Swapping residues in a nanobody against a DUF448 protein

The target is a DUF448 domain-containing protein from a Bacillota bacterium.

Target sequence: MVKVKKIPMRQCIACRNQKPKRELVRIVRNNQGQLLFDQKGKLPGRGAYLCVSADCLRKAVKENLFARHLDIKPDAALLAQLENLIGDNPD

Starting nanobody, numbered sequentially along the chain: QVQLQESGGGLVQAGGSLRLSCAASGRGASRYNMGWFRQAPGKEREFVAAIYFIDGTTNYADSVKGRFTISRDNAKNTVYLQMNSLKPEDTAVYYCAAARVAYDEDDYDYWGQGTQVTVSS

Predicted starting complex, target first:
């Protein structure tokens, strides 16, 4: 029997939909009490996932979902990184 | 949506150097993580190097560390692979690839057509 390859799925903290991990950015709380964008997906710590979607980012900020899931509010630098990566910015 | 065009491949003697280029175009192309992969005849495609959009962090396969350098010119939307101290085992088709989120080699969505690099002894 050929073993079916599982696609890693995670839930977005904003829209609550299950999605392939590669469609989500990972935010992690490190052992120094900082929230970091985990661009390689390999940082140790408790993670939260968010769609690459401006709507989901806005909801997560408006409803303090990072603090709700990770106990720490994101600082301005992290929010700027997420807006740069996710936001609806003209190129 | 994103289109990638490699150039700079060719024939080079062992110990020589070559620089590959990958021009990216299309909506939002500047906000993609970029990588180089290669495939030798009869082998699976393998990761070579990546450069991350947010902070320019790089990552390399062990087989090329110290010899290859990935870099990016944001003004030209172009990624480079400088290959030094080339060996016959570096012979392969080199592919440029792009991903919005690059946790794994399977996460790259856009690919160029490839450019042949041949290293003679």
């Amino acid at each position: 029997m050929v073993k079916v390859k599982k696609i890693p799925m995670r839930q977005c903290i904003a829209c609550r939909n299950q999605k392939p991990k590669r469609e989500l950015v990972r935010i992690v709380r490190n052992n120094q009490g900082q929230l970091l964008f985990d661009q390689k997906g390999k940082l140790p710590g408790r993670g939260a996932y968010l769609c690459v979607s401006a709507d989901c980012l806005r909801k997560a900020v408006k409803e303090n979902l990072f603090a709700r899931h990770l106990d720490i509010k994101p600082d301005a630098a992290l929010l700027a990184q997420l807006e740069n990566l996710i936001g609806d910015n003209p190129d | 949506q994103v289109q990638l065009q490699e150039s700079g491949g060719g024939l080079v003697q062992a110990g020589g150097s070559l620089r590959l280029s990958c021009a990216a175009s299309g909506r939002g192309a500047s906000r993609y993580n970029m990588g180089w992969f290669r495939q030798a005849p009869g082998k699976e495609r393998e990761f070579v190097a990546a450069i991350y959009f947010i902070d320019g962090t790089t990552n390399y396969a062990d087989s090329v560390k110290g010899r290859f350098t990935i870099s990016r010119d944001n003004a030209k939307n172009t990624v480079y692979l400088q290959m030094n101290s080339l060996k016959p085992e570096d012979t392969a088709v080199y592919y440029c690839a792009a991903a919005r989120v690059a946790y794994d080699e399977d996460d790259y969505d856009y690919w160029g057509q490839g450019t042949q690099v041949t290293v003679s002894s």

All structures and changes in binding described here come from computation, not experiment.

1. What do Asp55Glu, Thr57Tyr and Arg100Ser do together? In CDR2, Asp55 hydrogen-bonds to target Gln39, while Thr57 grazes Gln39 and Lys40. In CDR3, Arg100 bonds to the backbone of target Leu85. Result: The modelled interaction gets much weaker, and the starting design remains the parent sequence. No reliable pose emerges. Serine is probably too short to replace arginine's bond, but any of the swaps could be responsible.

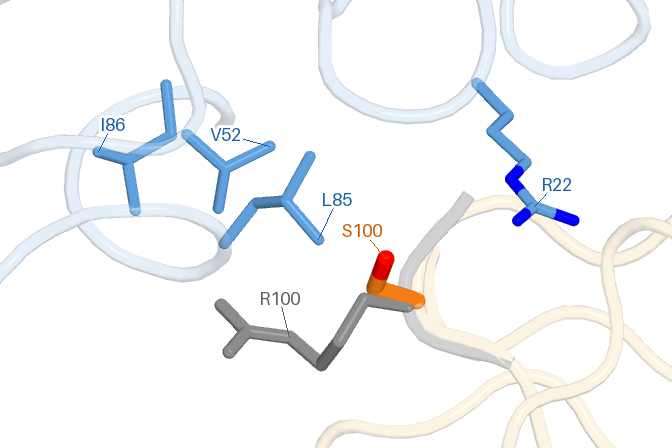
Arg100Ser, overlaid on the parent's pose near target Val52, Leu85 and Ile86, with the old side chain gray, the new one orange and target residues blue. Dashes in these pictures mark polar contacts in a single prediction; the text counts only contacts that most of the models share.

2. What follows from Arg31Gln? This CDR1 arginine hydrogen-bonds to the backbone of Gly87, in the target's C-terminal tail. Result: The modelled interaction weakens, so the swap is dropped. The variant's placement is uncertain. Glutamine can donate hydrogen bonds, but its shorter, neutral side chain may suit this acidic tail less well.

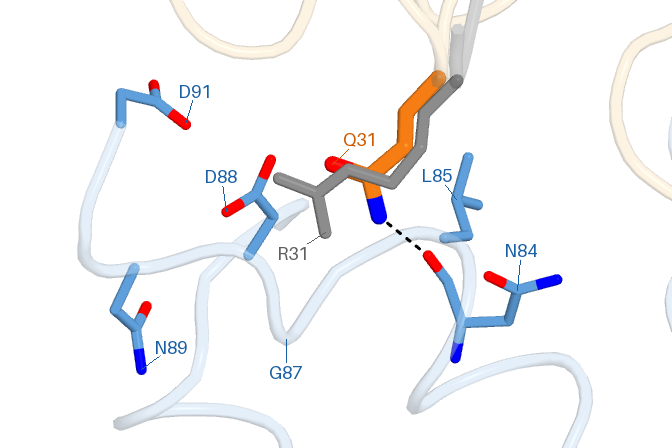
Arg31Gln near target Asn84, Gly87 and Asp91.

3. How does Gly28Arg fare? Gly28, in CDR1, bonds through its backbone to target Asp91. Result: The modelled interaction gets stronger, and this variant becomes the parent sequence. Arg28 keeps that bond, lies against target Asp88 and Asp91, and bonds to the backbone of Gly87, Asp88 and Asn89. Binder Arg31 shifts from target Gly87 to Pro90. A long, positive side chain plausibly helps hold the acidic tail.

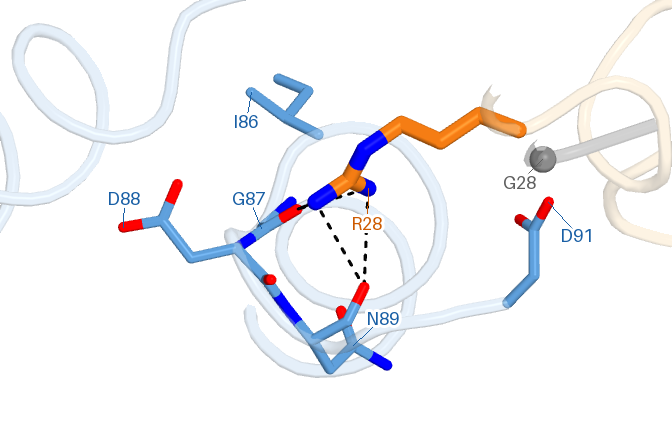
Gly28Arg beside target Gly87, Asp88, Asn89 and Asp91.

4. What happens with Arg31Leu? Arg31 now bonds to the backbone of target Asn84, Asn89 and Pro90 and forms a salt bridge with Asp91. Result: The swap leaves the modelled interaction far weaker and is discarded. There is no dependable pose, but leucine's side chain offers neither hydrogen bonds nor charge, which likely explains the loss.

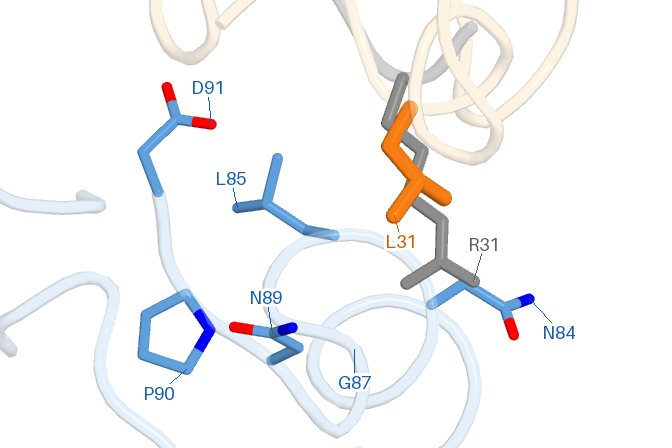
Arg31Leu near target Asn84, Asn89, Pro90 and Asp91.

5. What comes of pairing Arg28Lys with Tyr103Trp? Arg28 holds the target's tail. Tyr103, in CDR3, nestles among target Lys21, Arg22 and Gln39 to Gly41, bonding to the backbone of Leu24 and Arg26. Result: A much weaker modelled interaction rules the pair out. The binder cannot be placed with confidence. Tryptophan is bulkier and lacks tyrosine's hydroxyl, while lysine bridges backbone oxygens less readily than arginine; either could matter.

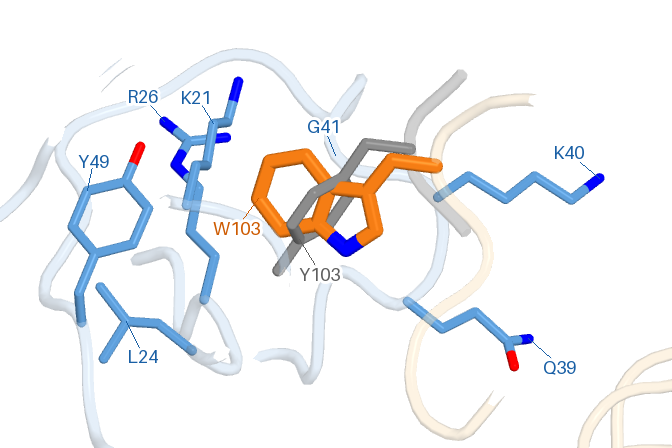
Tyr103Trp among target Lys21, Leu24, Arg26 and Gln39 to Gly41.

6. How does the binder respond to Ala29Lys, Ile54Leu and Asn59Phe? Ala29 in CDR1 brushes target Asp91. In CDR2, Ile54 rests against target Phe37, Gln81 and Asn84, and Asn59 skims Lys40. Result: The modelled interaction gets weaker, and the parent sequence stands. Lys29 contacts target Asp91, Phe59 meets Lys40, and Leu54 keeps isoleucine's partners. However, Arg28 lets go of target Asp88 and Asn89, which may outweigh the gains.

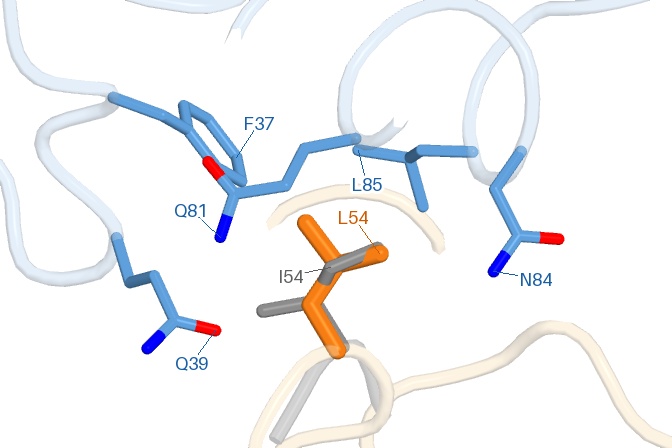
Ile54Leu beside target Phe37, Gln81 and Asn84.

7. What is the effect of Ser30Asn with Val101Tyr? Ser30 in CDR1 makes only glancing contact with target Asp91, and Val101 in CDR3 leans on target Arg22. Result: The modelled interaction becomes far weaker, and neither swap is kept. No trustworthy pose is found. Tyrosine may be too large for the space around position 101, though Asn30 cannot be cleared.

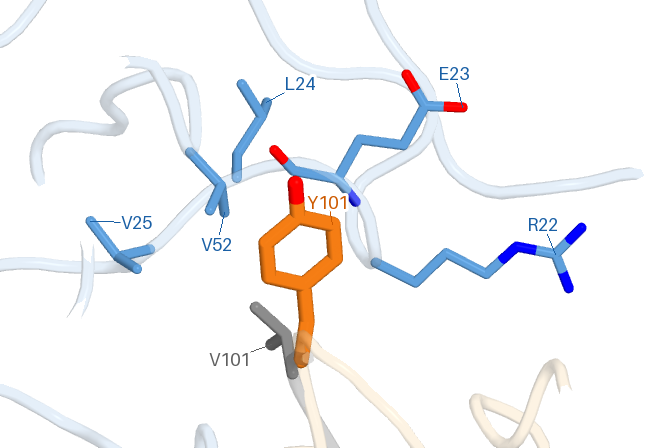
Val101Tyr, overlaid on the parent's pose near target Arg22 to Val25 and Val52.

8. What does Arg31Glu do? It reverses the charge of a side chain that bonds to the target's backbone and pairs with its Asp91. Result: Again the modelled interaction is much weaker, so Arg31 stays. The pose is unresolved. Glutamate cannot donate those bonds and would probably be repelled by target Asp88 and Asp91.

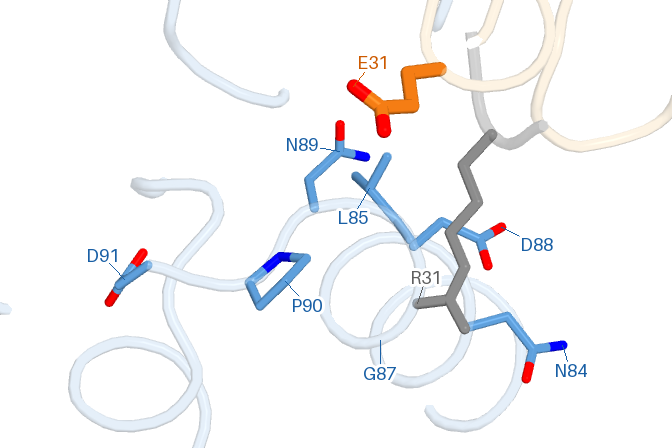
Arg31Glu near target Asn84, Asp88, Asn89 and Asp91.

9. Where does Ile54Val lead? It trims a methyl group from the side chain facing target Phe37, Gln81 and Asn84. Result: The modelled interaction is essentially unchanged, and the parent sequence keeps Ile54. Val54 still meets target Phe37 and Gln81, loses Asn84 and adds a backbone bond to Gln39. This patch seems to accept either branched hydrophobic residue.

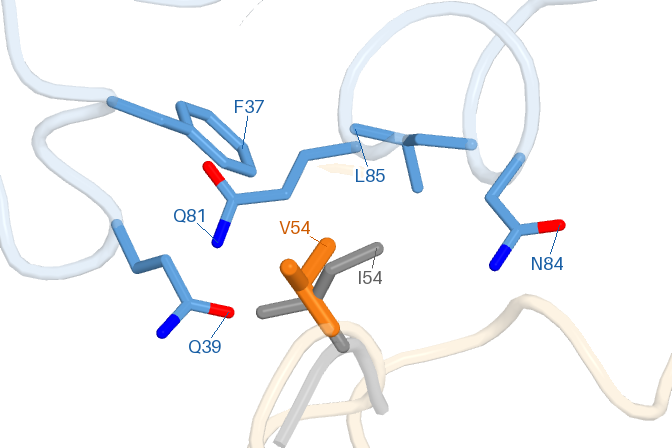
Ile54Val beside target Phe37, Gln39 and Gln81.

10. How do Arg31Ile and Asp106Glu fare together? Arg31 ties down the target's tail. Asp106, in CDR3, forms a salt bridge with target Lys5 and a backbone bond to Arg22. Result: The pair makes the modelled interaction much weaker and is set aside. No credible pose appears. Since Glu106 preserves the charge, and leucine alone was costly at position 31, Ile31 is the likelier cause.

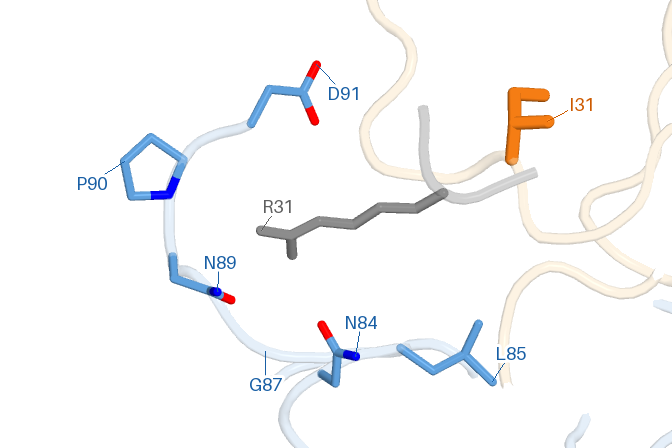
Arg31Ile, overlaid on the parent's pose near target Asn84, Asn89, Pro90 and Asp91.

11. What about Arg31Asn with Asp106Ile? The old side chains pair with target Asp91 and Lys5, respectively. Result: The modelled interaction weakens sharply, leaving the parent sequence as it is. The binding arrangement is uncertain. Neither replacement can form a salt bridge, and asparagine probably lacks arginine's reach, but their effects cannot be separated.

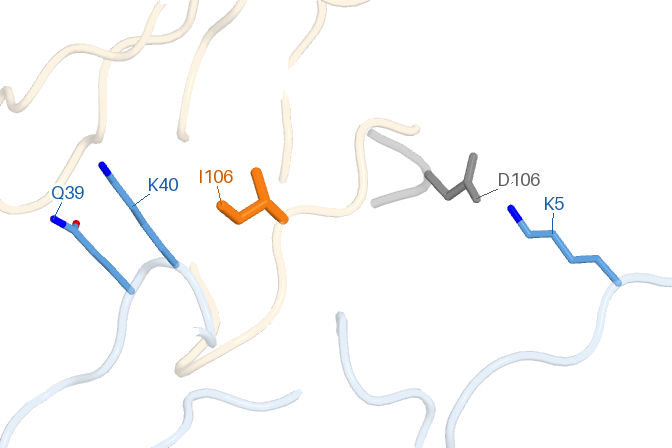
Asp106Ile, overlaid on the parent's pose near target Lys5, Gln39 and Lys40.

12. What changes with Arg28His and Ala29His? Arg28 bonds along target Gly87 to Asn89, while Ala29 just reaches Asp91. Result: The modelled interaction is weaker, and both swaps are dropped. His28 only rests against target Pro90, and His29 finds no lasting partner. Binder Arg31 also loses target Asn89 and Pro90. A looser hold on the tail probably outweighs a new bond from Thr57 to target Gln39.

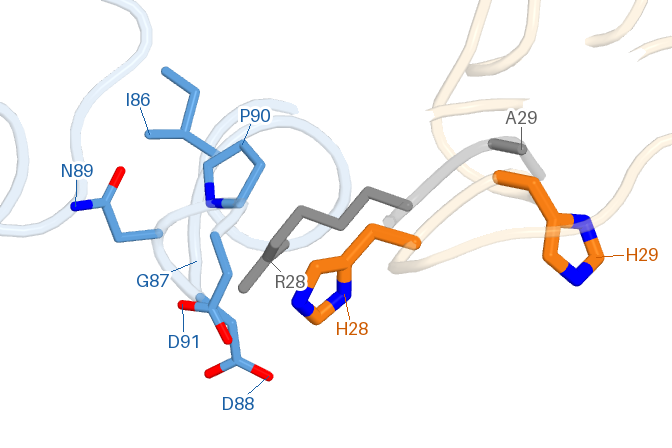
Arg28His and Ala29His near target Gly87 to Asp91.

13. What do Gly26His, Arg28Lys and Tyr103Gln bring? In CDR1, Gly26 grazes target Asp91 and Arg28 grips the tail; Tyr103 bonds to the backbone of target Leu24 and Arg26. Result: Together they give a far weaker modelled interaction and are not retained. The model settles on no reliable pose. Losing the aromatic ring is a plausible cause, although Lys28 accompanies this swap just as it did Trp103.

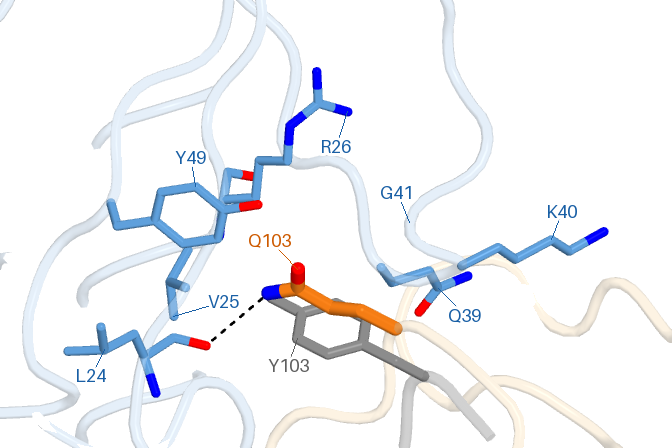
Tyr103Gln among target Leu24, Arg26 and Gln39 to Gly41.

14. What follows from Arg27Ser plus Tyr103Arg? Arg27 in CDR1 lightly touches target Asp91, and Tyr103 sits between the target's Lys21 to Arg26 stretch and its Gln39 to Gly41 loop. Result: The modelled interaction gets much weaker, so the parent sequence is unchanged. Arg103 bonds to the backbone of target Lys21 and Leu24 but misses Arg22, Arg26 and Gln39. Its charge may be unwelcome among so many basic residues. Ser27 makes no stable contact, and Arg28 loses target Asp91, which could also contribute.

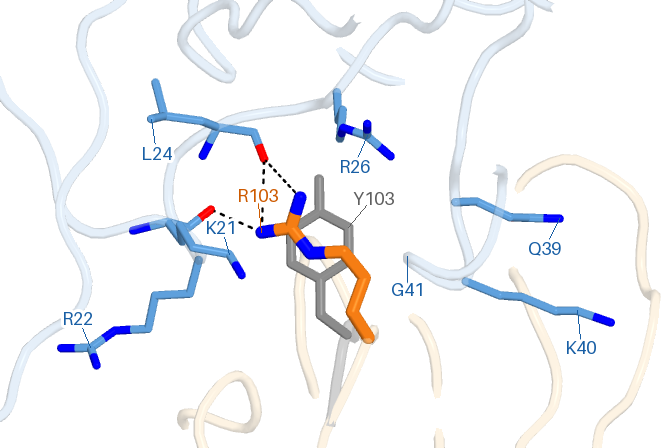
Tyr103Arg among target Lys21, Arg22, Leu24, Arg26 and Lys40.

15. How does Arg28Gly combine with Phe53His? Arg28 binds along the target's tail, while Phe53 in CDR2 lies against Asn84 and Leu85 of the preceding helix. Result: The modelled interaction weakens, and the variant is rejected. Gly28 retains only its backbone bond to target Asp91, and His53 scarcely reaches Asn84. Undoing the swap from variant 3 probably costs something, and the smaller, polar ring may cover target Leu85 poorly.

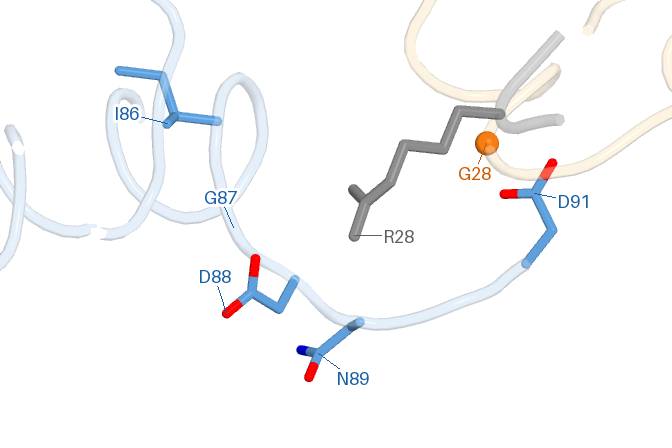
Arg28Gly beside target Gly87, Asp88, Asn89 and Asp91.

16. What happens with Ala29Ser, Thr57Ser and Val101Leu? Ala29 brushes target Asp91, Thr57 skims Gln39 and Lys40, and Val101 rests on Arg22. Result: A stronger modelled interaction makes this variant the parent sequence. Leu101 reaches target Arg22 to Val25, Phe37 and Val52. Ser57 hydrogen-bonds to target Gln39, and the backbone of Thr58 to Lys40. Ser29 has no steady partner, and Arg28 gives up several tail bonds. Filling a largely hydrophobic hollow is an appealing explanation, but Leu101 is never tested alone.

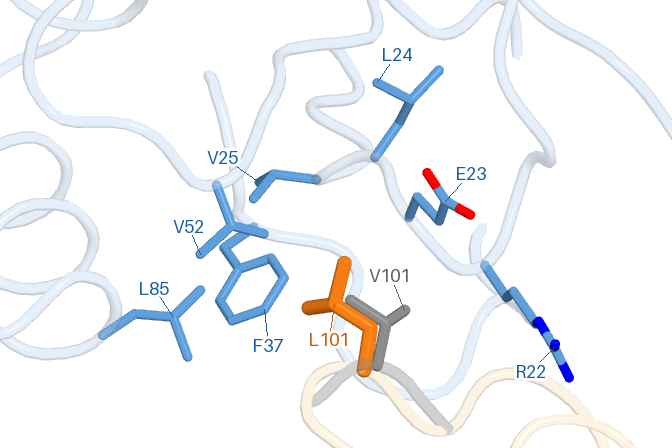
Val101Leu among target Arg22 to Val25, Phe37 and Val52.

17. What is the effect of Arg28Asn with Tyr52Phe? Arg28 now forms a salt bridge with target Asp88, and Tyr52 in CDR2 lies against target Gln39 and Lys40. Result: The modelled interaction gets stronger, and both swaps enter the parent sequence. Asn28 hydrogen-bonds to target Asp91 and the backbone of Asn89, while Phe52 keeps tyrosine's contacts. Binder Asn59 gains a bond to target Lys40, and Arg100 meets Asp91. Position 28 apparently can work through hydrogen bonds without a charge, though either swap may drive the gain.

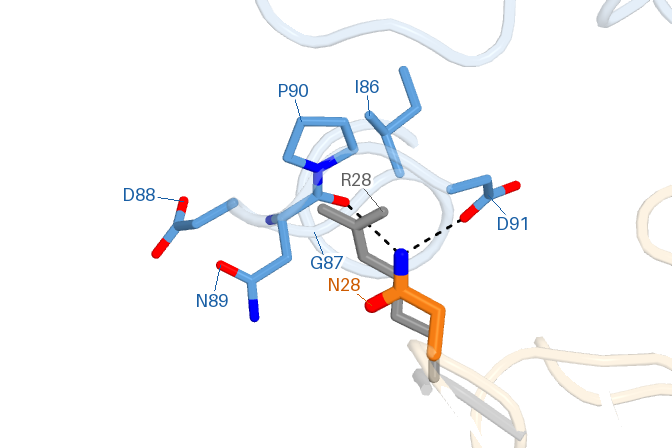
Arg28Asn beside target Asp88, Asn89 and Asp91.

18. How do Asn28Glu, Arg100Lys and Asp109Tyr fare? Asn28 bonds to target Asn89 and Asp91. Arg100 touches target Val52, bonds to the backbone of Leu85 and Ile86, and pairs with Asp91. Asp109, in CDR3, forms a salt bridge with target Arg22. Result: The modelled interaction gets weaker, and the swaps are discarded. Glu28 only skims the tail, Lys100 loses target Ile86 and Asp91, and Tyr109 has no consistent partner. Lost salt bridges and an acid beside the acidic tail could each contribute.

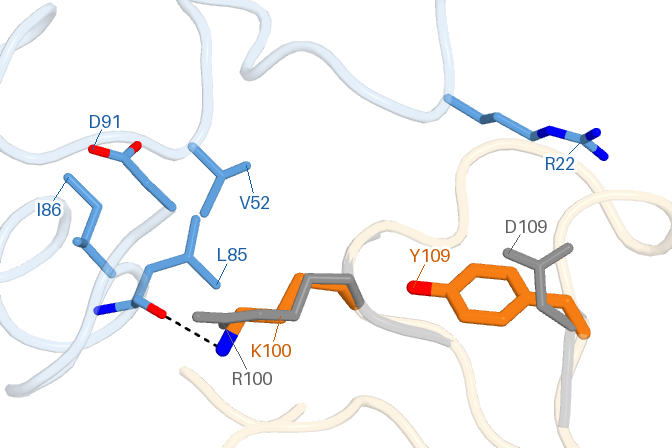
Arg100Lys and Asp109Tyr near target Arg22, Leu85, Ile86 and Asp91.

The best design overall is variant 17, which differs from the start by Gly28Asn, Ala29Ser, Tyr52Phe, Thr57Ser and Val101Leu. Its modelled interaction is much stronger than the starting nanobody's, and its interface is predicted with confidence.

Final sequence: QVQLQESGGGLVQAGGSLRLSCAASGRNSSRYNMGWFRQAPGKEREFVAAIFFIDGSTNYADSVKGRFTISRDNAKNTVYLQMNSLKPEDTAVYYCAAARLAYDEDDYDYWGQGTQVTVSS

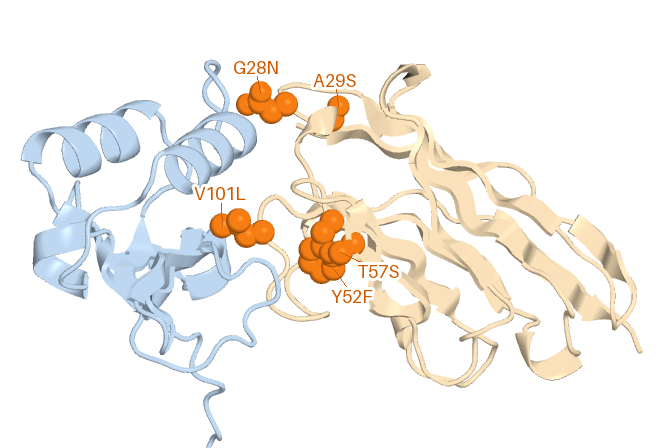
The final complex, with the target pale blue, the binder pale orange and side chains that differ from the start as orange spheres.

So what does this target want? Along its last helix and acidic tail, Asn84 to Asp91, the predictions favor hydrogen-bond donors on the binder. The evidence is clearest for Arg31, where glutamine, leucine and glutamate each weaken the modelled interaction on their own. Arg100 also bonds to the target backbone here, and position 28 suits arginine or, alongside Phe52, asparagine.

In the middle of the site, the predictions favor hydrophobic side chains of fitting size: Leu101 against target Leu24, Val25, Phe37 and Val52, Phe53 against Leu85, and isoleucine or valine at 54 against Phe37. Target Gln39 and Lys40 take an aromatic ring at binder position 52 and polar partners in Asp55, Ser57 and Asn59. Tyr103 combines close packing with bonds to the target backbone, and Asp109 complements target Arg22.

The predictions argue against replacing Arg31 with neutral or acidic residues. More tentatively, because these swaps come only in combination, they argue against replacing Arg100 or Tyr103, putting an acid at position 28, or putting a large aromatic ring at 101.